A nanobody against a phage gp6-like head-tail connector protein

The starting design is a 120-residue nanobody (VHH) modelled against the helices and adjoining loops of a phage gp6-like head-tail connector protein from Lactobacillales. All structures and binding outcomes here are computed, and none comes from an experiment.

Target sequence: MNVEVIVTDELLKKFKARMKIFHTAEDDDLKDILAASKRDVLSLVGSTAETDERTTELILNRSRYVYNDRLEFFHEHFQSIIFDLSLEYATDLDGDVDADQSTV

Starting binder: EVQLVESGGGVVQPGGSLRLSCAASGFTNPIKTMYWYRQAAGIERELIASIRDDGSANYVDSVKGRFTISRDNSENTMYLQMNSLRAEDTGLYYCAAREPEGSSYRRRYWGQGTLVTVSS

Here is the predicted structure of the unmutated complex.
């Protein structure tokens, strides 16, 4: 199932630079990879974390793992940062409705 | 079980043509993107062309105008028509396809490769 997400040209350019991809022959596929990574990362850390730089790095790293056929290792490698982000964004309201988050 | 099987490789003279095929089986959903890669001796495998399920095709500069990628979605088969072949086209040609959306690992599957030798 495809949740609609937006992959900007800037994100694609950043990913290609990181992967040292200098041609355009797979750009549509790379956008698909990035879109899937964005959807999965946001489902793990929360959609309100979308603008956080750490979320962007997770998207780029998940996409790198997909591209290199290593996706099965992504979650275990990044579980600390995924967990930290998910806790940080677990509060939905200003004023920390769940001020007692430490009990979880 | 997902399998990709290439065929059509062989020995050809410079300026000649070959048509490679890649038959895909075992995918539970339609394949979105299929790829051709080439590996020359001592060099890393490189992408040369890709094609999406809607037929849109893309090529690296070194093969543009000489190679044509196509696919038949009803048979889950991809083709590479290689014209005006040169010695530098010699190498092992792999097809690849990525697991459809919804797969946990979205792994790219590879064929075993088919050898193309361009020599006099």
């Amino acid at each position: 199932m495809n949740v609609e997400v937006i992959v900007t040209d800037e994100l694609l350019k950043k990913f290609k630079a990181r992967m040292k991809i200098f041609h355009t022959a797979e750009d549509d596929d790379l956008k698909d990879i990035l879109a899937a990574s964005k959807r999965d990362v946001l489902s793990l850390v929360g959609s309100t974390a979308e603008t956080d730089e750490r979320t962007t790095e997770l998207i780029l790293n998940r996409s790198r793992y997909v591209y290199n056929d290593r996706l099965e290792f992504f979650h275990e490698h990044f579980q600390s940062i995924i967990f930290d982000l998910s806790l940080e964004y677990a509060t939905d309201l200003d004023g920390d409705v769940d001020a007692d988050q430490s009990t979880v | 079980e997902v399998q990709l099987v290439e065929s059509g490789g062989g020995v050809v003279q410079p300026g000649g043509s070959l048509r490679l095929s890649c038959a895909a089986s075992g995918f539970t959903n339609p394949i979105k993107t299929m790829y051709w890669y080439r590996q020359a001796a001592g060099i890393e495998r490189e992408l040369i062309a890709s094609i999406r399920d809607d037929g849109s095709a893309n090529y690296v500069d070194s093969v543009k105008g000489r190679f044509t990628i196509s696919r038949d979605n009803s048979e889950n088969t991809m083709y590479l028509q290689m014209n005006s072949l040169r010695a530098e086209d010699t190498g092992l040609y792999y097809c690849a396809a990525r697991e459809p959306e919804g797969s946990s690992y979205r792994r790219r599957y590879w064929g075993q490769g088919t050898l193309v030798t361009v020599s006099s």

Residues are numbered sequentially along each chain, without an antibody scheme. The binder's Y35 in CDR1 hydrogen-bonds to target D29, and its R52 in CDR2 forms a salt bridge with D32. Binder L47, S50, N58 and V60 meet the target loop carrying H23, A25 and E26. In CDR3, R98 and R108 pair with target D69, while Y105 and R107 meet E72.

1. Q: Can you tell me if R108Y compromises predicted binding? A: Yes, severely. The binder's R108 forms a salt bridge with target D69 and hydrogen-bonds to the backbone of Y67. With tyrosine, the nanobody cannot be placed reliably, plausibly because a neutral ring cannot replace that charge pairing.

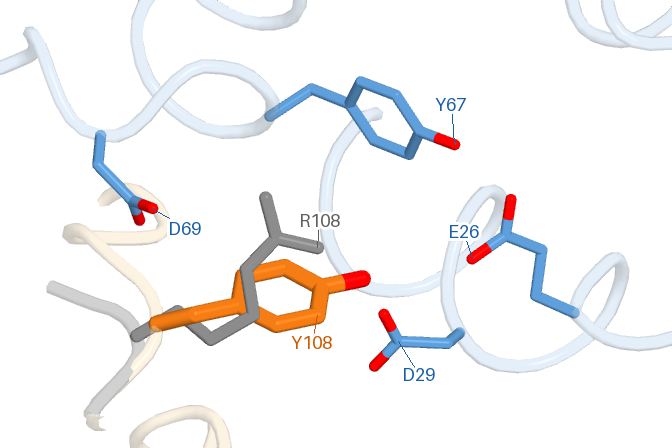
R108Y laid onto the earlier design's pose, with the old side chain gray, the new one orange, and target E26, D29, Y67 and D69 blue. Here and below, any dashes link polar atoms that lie close in one sampled model; the text goes by what most predictions agree on, which may be fewer bonds.

2. Q: Does R52N strengthen the modelled binding? A: No, it is predicted to be much weaker. The binder's R52 lies against target D28, hydrogen-bonds to its backbone and pairs with D32. Asparagine is shorter and uncharged, which probably suits this acidic patch poorly, and no dependable pose emerges.

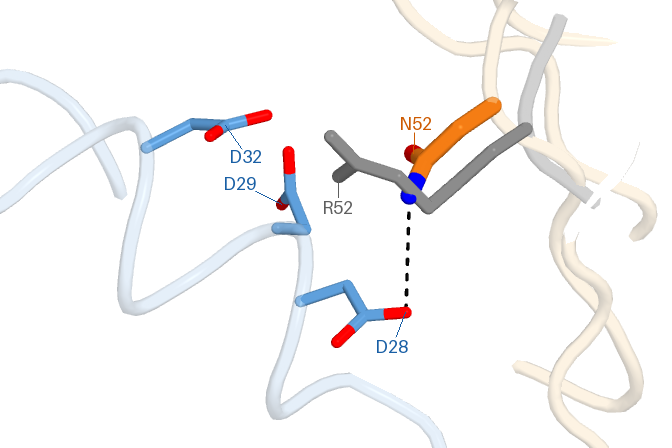
R52N beside target D28, D29 and D32.

3. Q: Is the P100W mutant expected to hold onto the target as well as before? A: Yes, and even better. Proline at this CDR3 position has no lasting contact, whereas the broad tryptophan ring rests on target D32. Binder R52 gains a salt bridge to D29, and binder R98 and S104 gain hydrogen bonds to the Y67 backbone and R62, respectively. These gains seem to outweigh the lost contacts with target E72. P100W joins the running best.

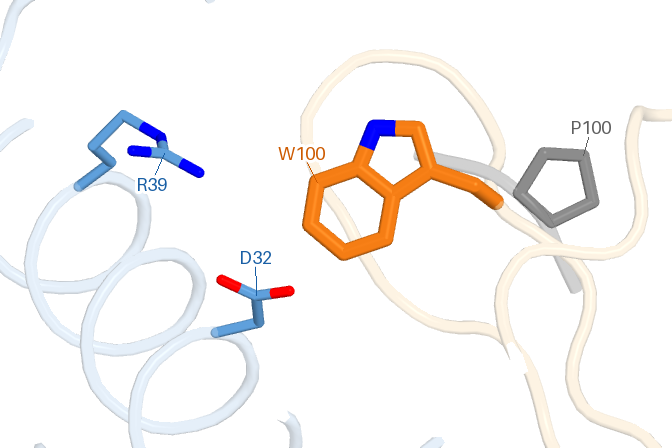
P100W beside target D32 and R39.

4. Q: Suppose Y59A+R106L is introduced. What happens to binding? A: Predicted binding increases. Binder position 59 in CDR2 only grazes target A25 with either side chain, and neither arginine nor leucine at CDR3 position 106 makes a steady contact here. The contacts do not explain the gain, and this mutant cannot separate the two replacements. Both are carried forward.

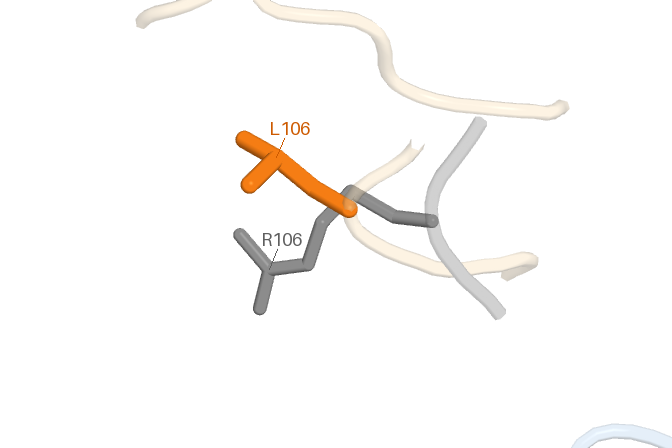
R106L, with no target residue near enough to draw.

5. Q: Does R98K compromise binding? A: Yes, computed binding falls sharply. In the running best, R98 only brushes target I33, V66 and Y67. Lysine forms a salt bridge with target D29, and binder K32 and R108 also gain contacts, while binder T33 stops packing on D29. Keeping the positive charge is evidently not enough, so arginine's shape may matter.

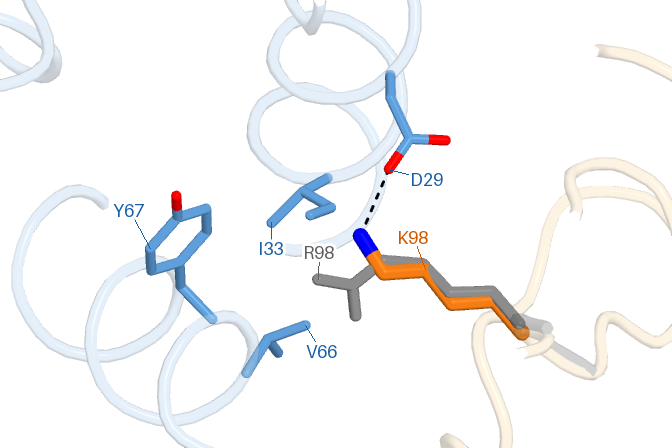
R98K among target D29, I33, V66 and Y67.

6. Q: Does R52N+W100M strengthen binding to the target? A: No, predicted binding gets far weaker. Binder N52 offers target D32 a hydrogen bond in place of a salt bridge and gives up the packing on D28. The flexible M100 loses tryptophan's contacts with target D32 and A36. Either loss could contribute.

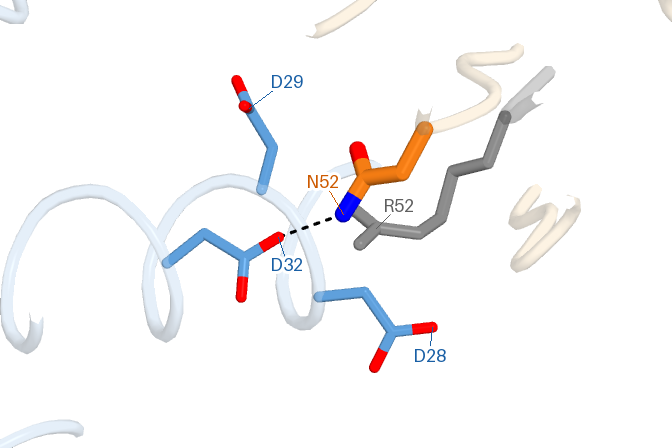
The R52N replacement with target D28, D29 and D32.

7. Q: Does the R98H+W100V mutant still hold on as well? A: No, it is modelled to hold on much less well. Binder H98 just skims target I33, and the small V100 does not keep the packing on D32 and A36. Binder R108 also loses its packing and salt bridge with target D69, so the disturbance appears to spread through CDR3.

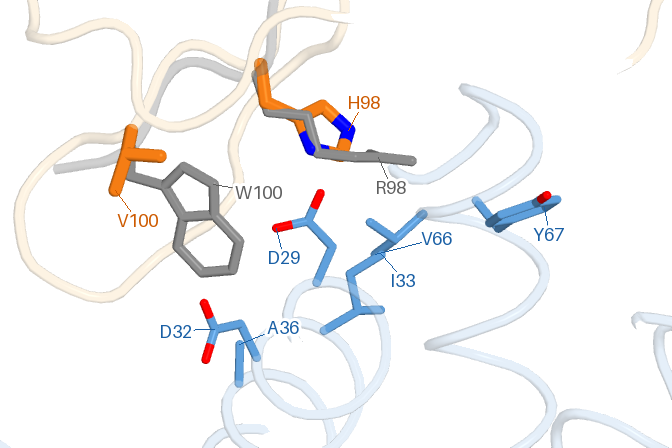
R98H+W100V with target D29, D32, I33, A36, V66 and Y67.

8. Q: What happens to binding with R52Y+Y105V? A: It drops greatly in the prediction. Binder Y52 lies against target D28 and D29 and hydrogen-bonds to the D29 backbone, but cannot form the D32 salt bridge. In CDR3, V105 touches target I33 instead of V66 and L71, and binder T33 loses its packing on D29. Neither replacement can be blamed alone.

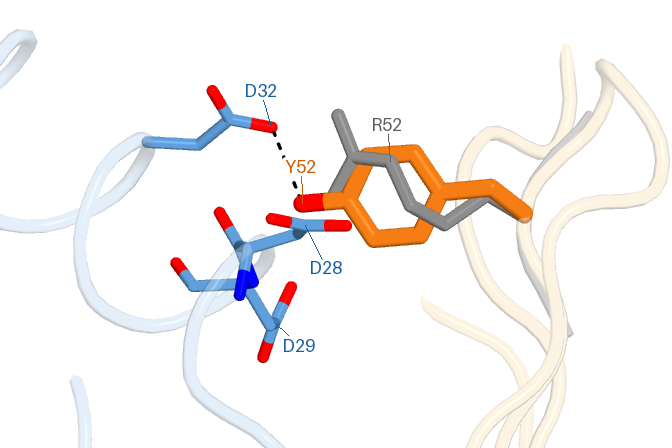
R52Y beside target D28, D29 and D32.

9. Q: Can you tell me if R98N compromises binding? A: Yes, predicted binding is badly compromised. A short, neutral amide at this CDR3 position leaves no trustworthy pose. Arginine's light contacts with target I33, V66 and Y67 do not account for so large an effect.

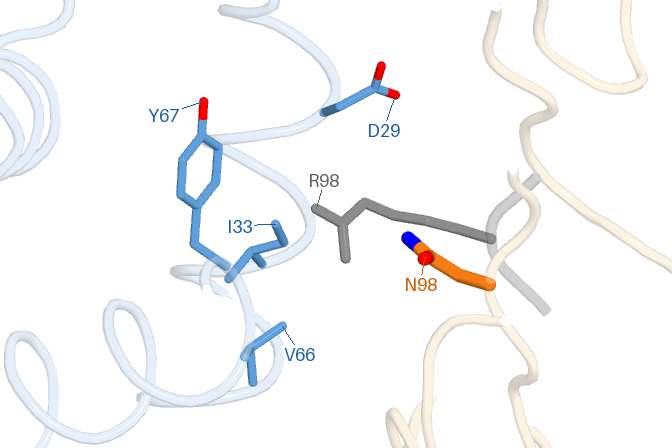
R98N among target D29, I33, V66 and Y67.

10. Q: Does R98V strengthen binding? A: No, computed binding is much weaker. Valine might seem a match for the nonpolar target residues I33 and V66, yet the binder's placement becomes uncertain. The short, branched side chain may fail to support CDR3 as arginine does.

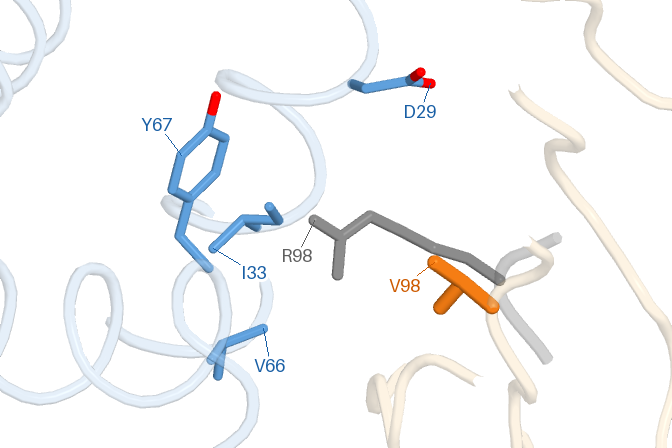
R98V among target D29, I33, V66 and Y67.

11. Q: Does the R52S mutant hold onto the target as well as the running best? A: No, its predicted hold is far poorer. Serine makes no stable contact where arginine reaches target D28 and D32. This single replacement suggests that CDR2 needs length and positive charge here.

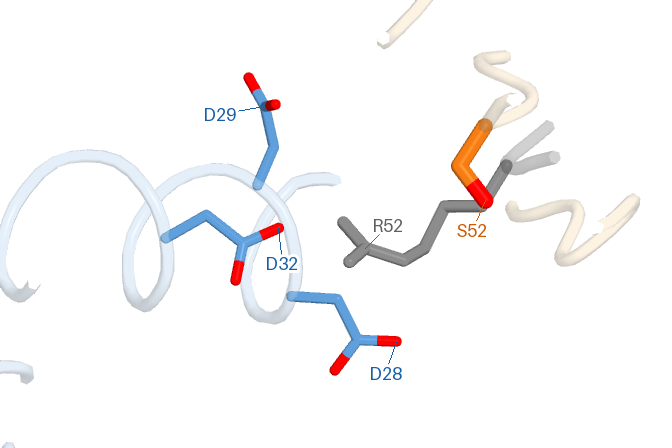
R52S beside target D28, D29 and D32.

12. Q: If R98Y is introduced, what happens to binding? A: It is expected to decrease steeply. Arginine's glancing contacts with target I33, V66 and Y67 give way to a complex too uncertain to interpret. Bulk alone apparently cannot stand in for arginine.

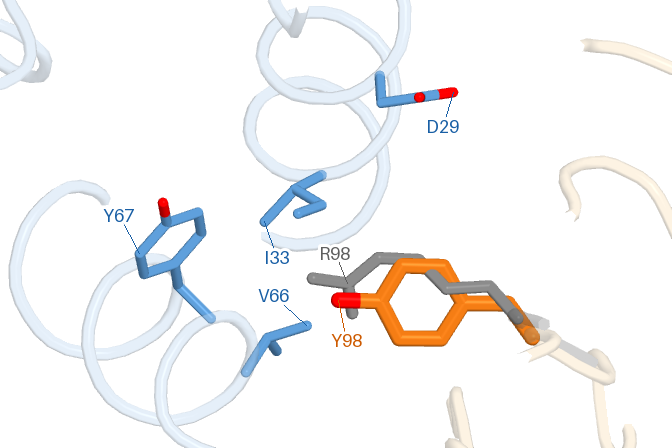
R98Y among target D29, I33, V66 and Y67.

13. Q: Does T33V+R52S compromise binding? A: Yes, modelled binding is weaker. In CDR1, valine keeps threonine's packing on target D29 but lacks the hydroxyl for its hydrogen bond. Binder S52 again loses D28 and D32, while binder K32 gains a salt bridge to D32. That new pairing may be why the decline is milder than with R52S alone.

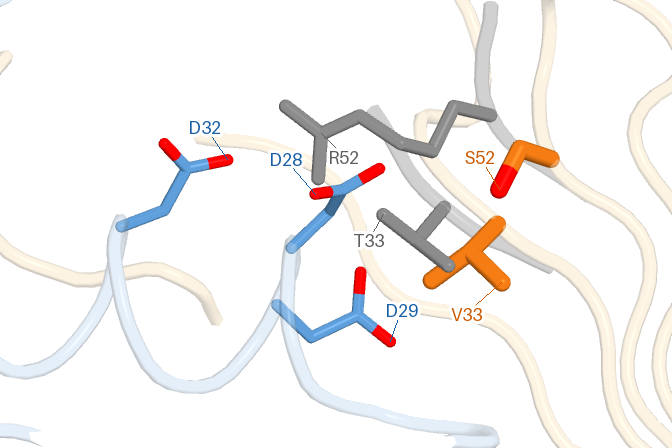
T33V+R52S with target D28, D29 and D32.

14. Q: Does R98K+S103D strengthen binding? A: No, it is predicted to weaken greatly. In the running best, the backbone of CDR3 residue S103 hydrogen-bonds to target R39. Aspartate could in principle pair with that arginine, but the mutant has no reliable pose. R98K is very damaging alone, so the effect of S103D remains unclear.

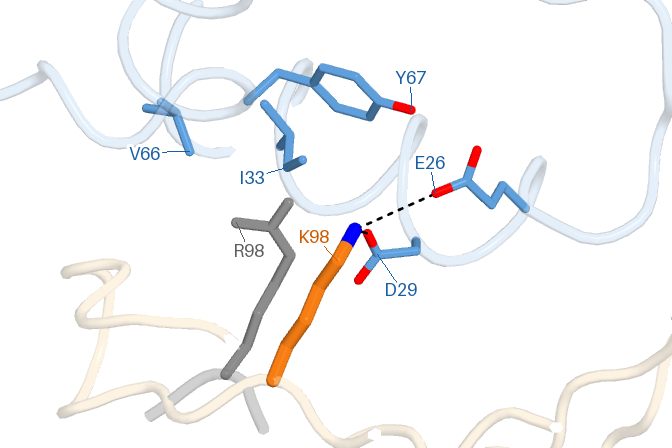
R98K with target E26, D29, I33, V66 and Y67.

15. Q: Does the A59Y mutant still hold on as well as before? A: Yes, and far better in the prediction. The restored CDR2 tyrosine, like alanine, scarcely meets target A25, but binder L106 now packs against target I33. The benefit may be indirect, with tyrosine supporting the nanobody's own structure. The running best takes Y59 back and keeps P100W+R106L.

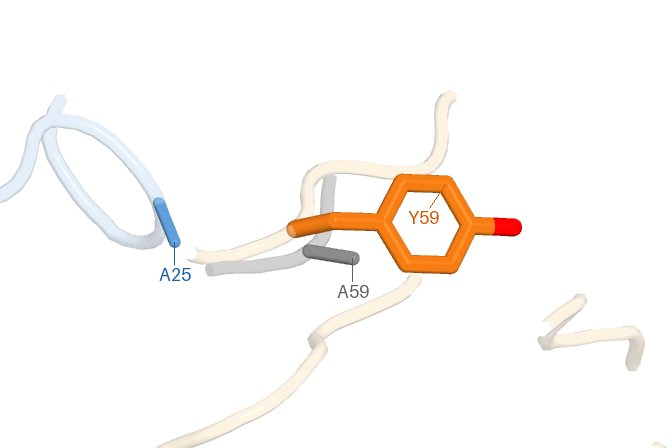
A59Y beside target A25.

16. Q: Suppose Y105T is introduced. What happens to binding? A: Computed binding decreases sharply. The binder's Y105 spans target V66 and L71, whereas threonine reaches only L71, and neighbouring S104 loses a hydrogen bond to target R62. A large ring probably covers this nonpolar patch better.

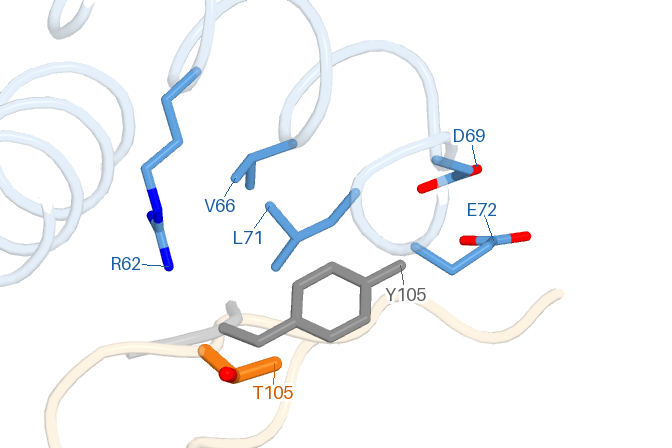
Y105T with target R62, V66, D69, L71 and E72.

17. Q: Can you tell me if W100L compromises binding? A: Yes, the predicted loss is large. Leucine does not keep tryptophan's packing on target D32 and A36. Binder S104 loses its hydrogen bonds to R62, and framework W110 loses its bond to D69. New links from binder R98 to the V66 backbone and D69 do not compensate. Hydrophobicity without tryptophan's size seems insufficient.

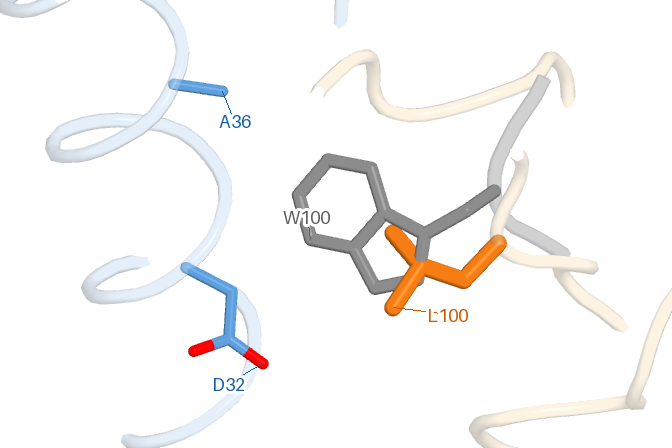
W100L beside target D32 and A36.

The best design overall carries P100W+R106L and is predicted to bind far better than the start. It also improves on P100W alone, which supports a contribution from R106L. Leucine plausibly suits target I33, whereas the starting arginine sits near the like charge of target R62.

Final binder: EVQLVESGGGVVQPGGSLRLSCAASGFTNPIKTMYWYRQAAGIERELIASIRDDGSANYVDSVKGRFTISRDNSENTMYLQMNSLRAEDTGLYYCAAREWEGSSYLRRYWGQGTLVTVSS

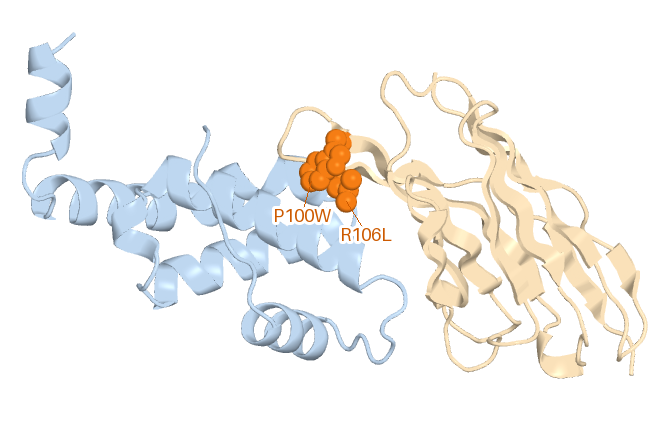
The final complex, with the target pale blue, the binder pale orange, and the side chains from P100W+R106L as orange spheres.

For this target, the predictions favor arginines facing the acidic residues: binder R52 at D29 and D32, and binder R108 at D69. They also favor large aromatic or nonpolar side chains in CDR3, with W100 on target D32 and A36, Y105 on V66 and L71, and L106 on I33. Hydrogen bonds surround these contacts, from binder T33 and Y35 to D29, S50 to the A25 backbone, S104 to R62, and W110 to D69. Binder R98 and Y59 are preferred despite little direct contact. The predictions disfavor neutral replacements at binder positions 52 and 108, smaller side chains at 100 and 105, and every replacement tried at 98, even lysine.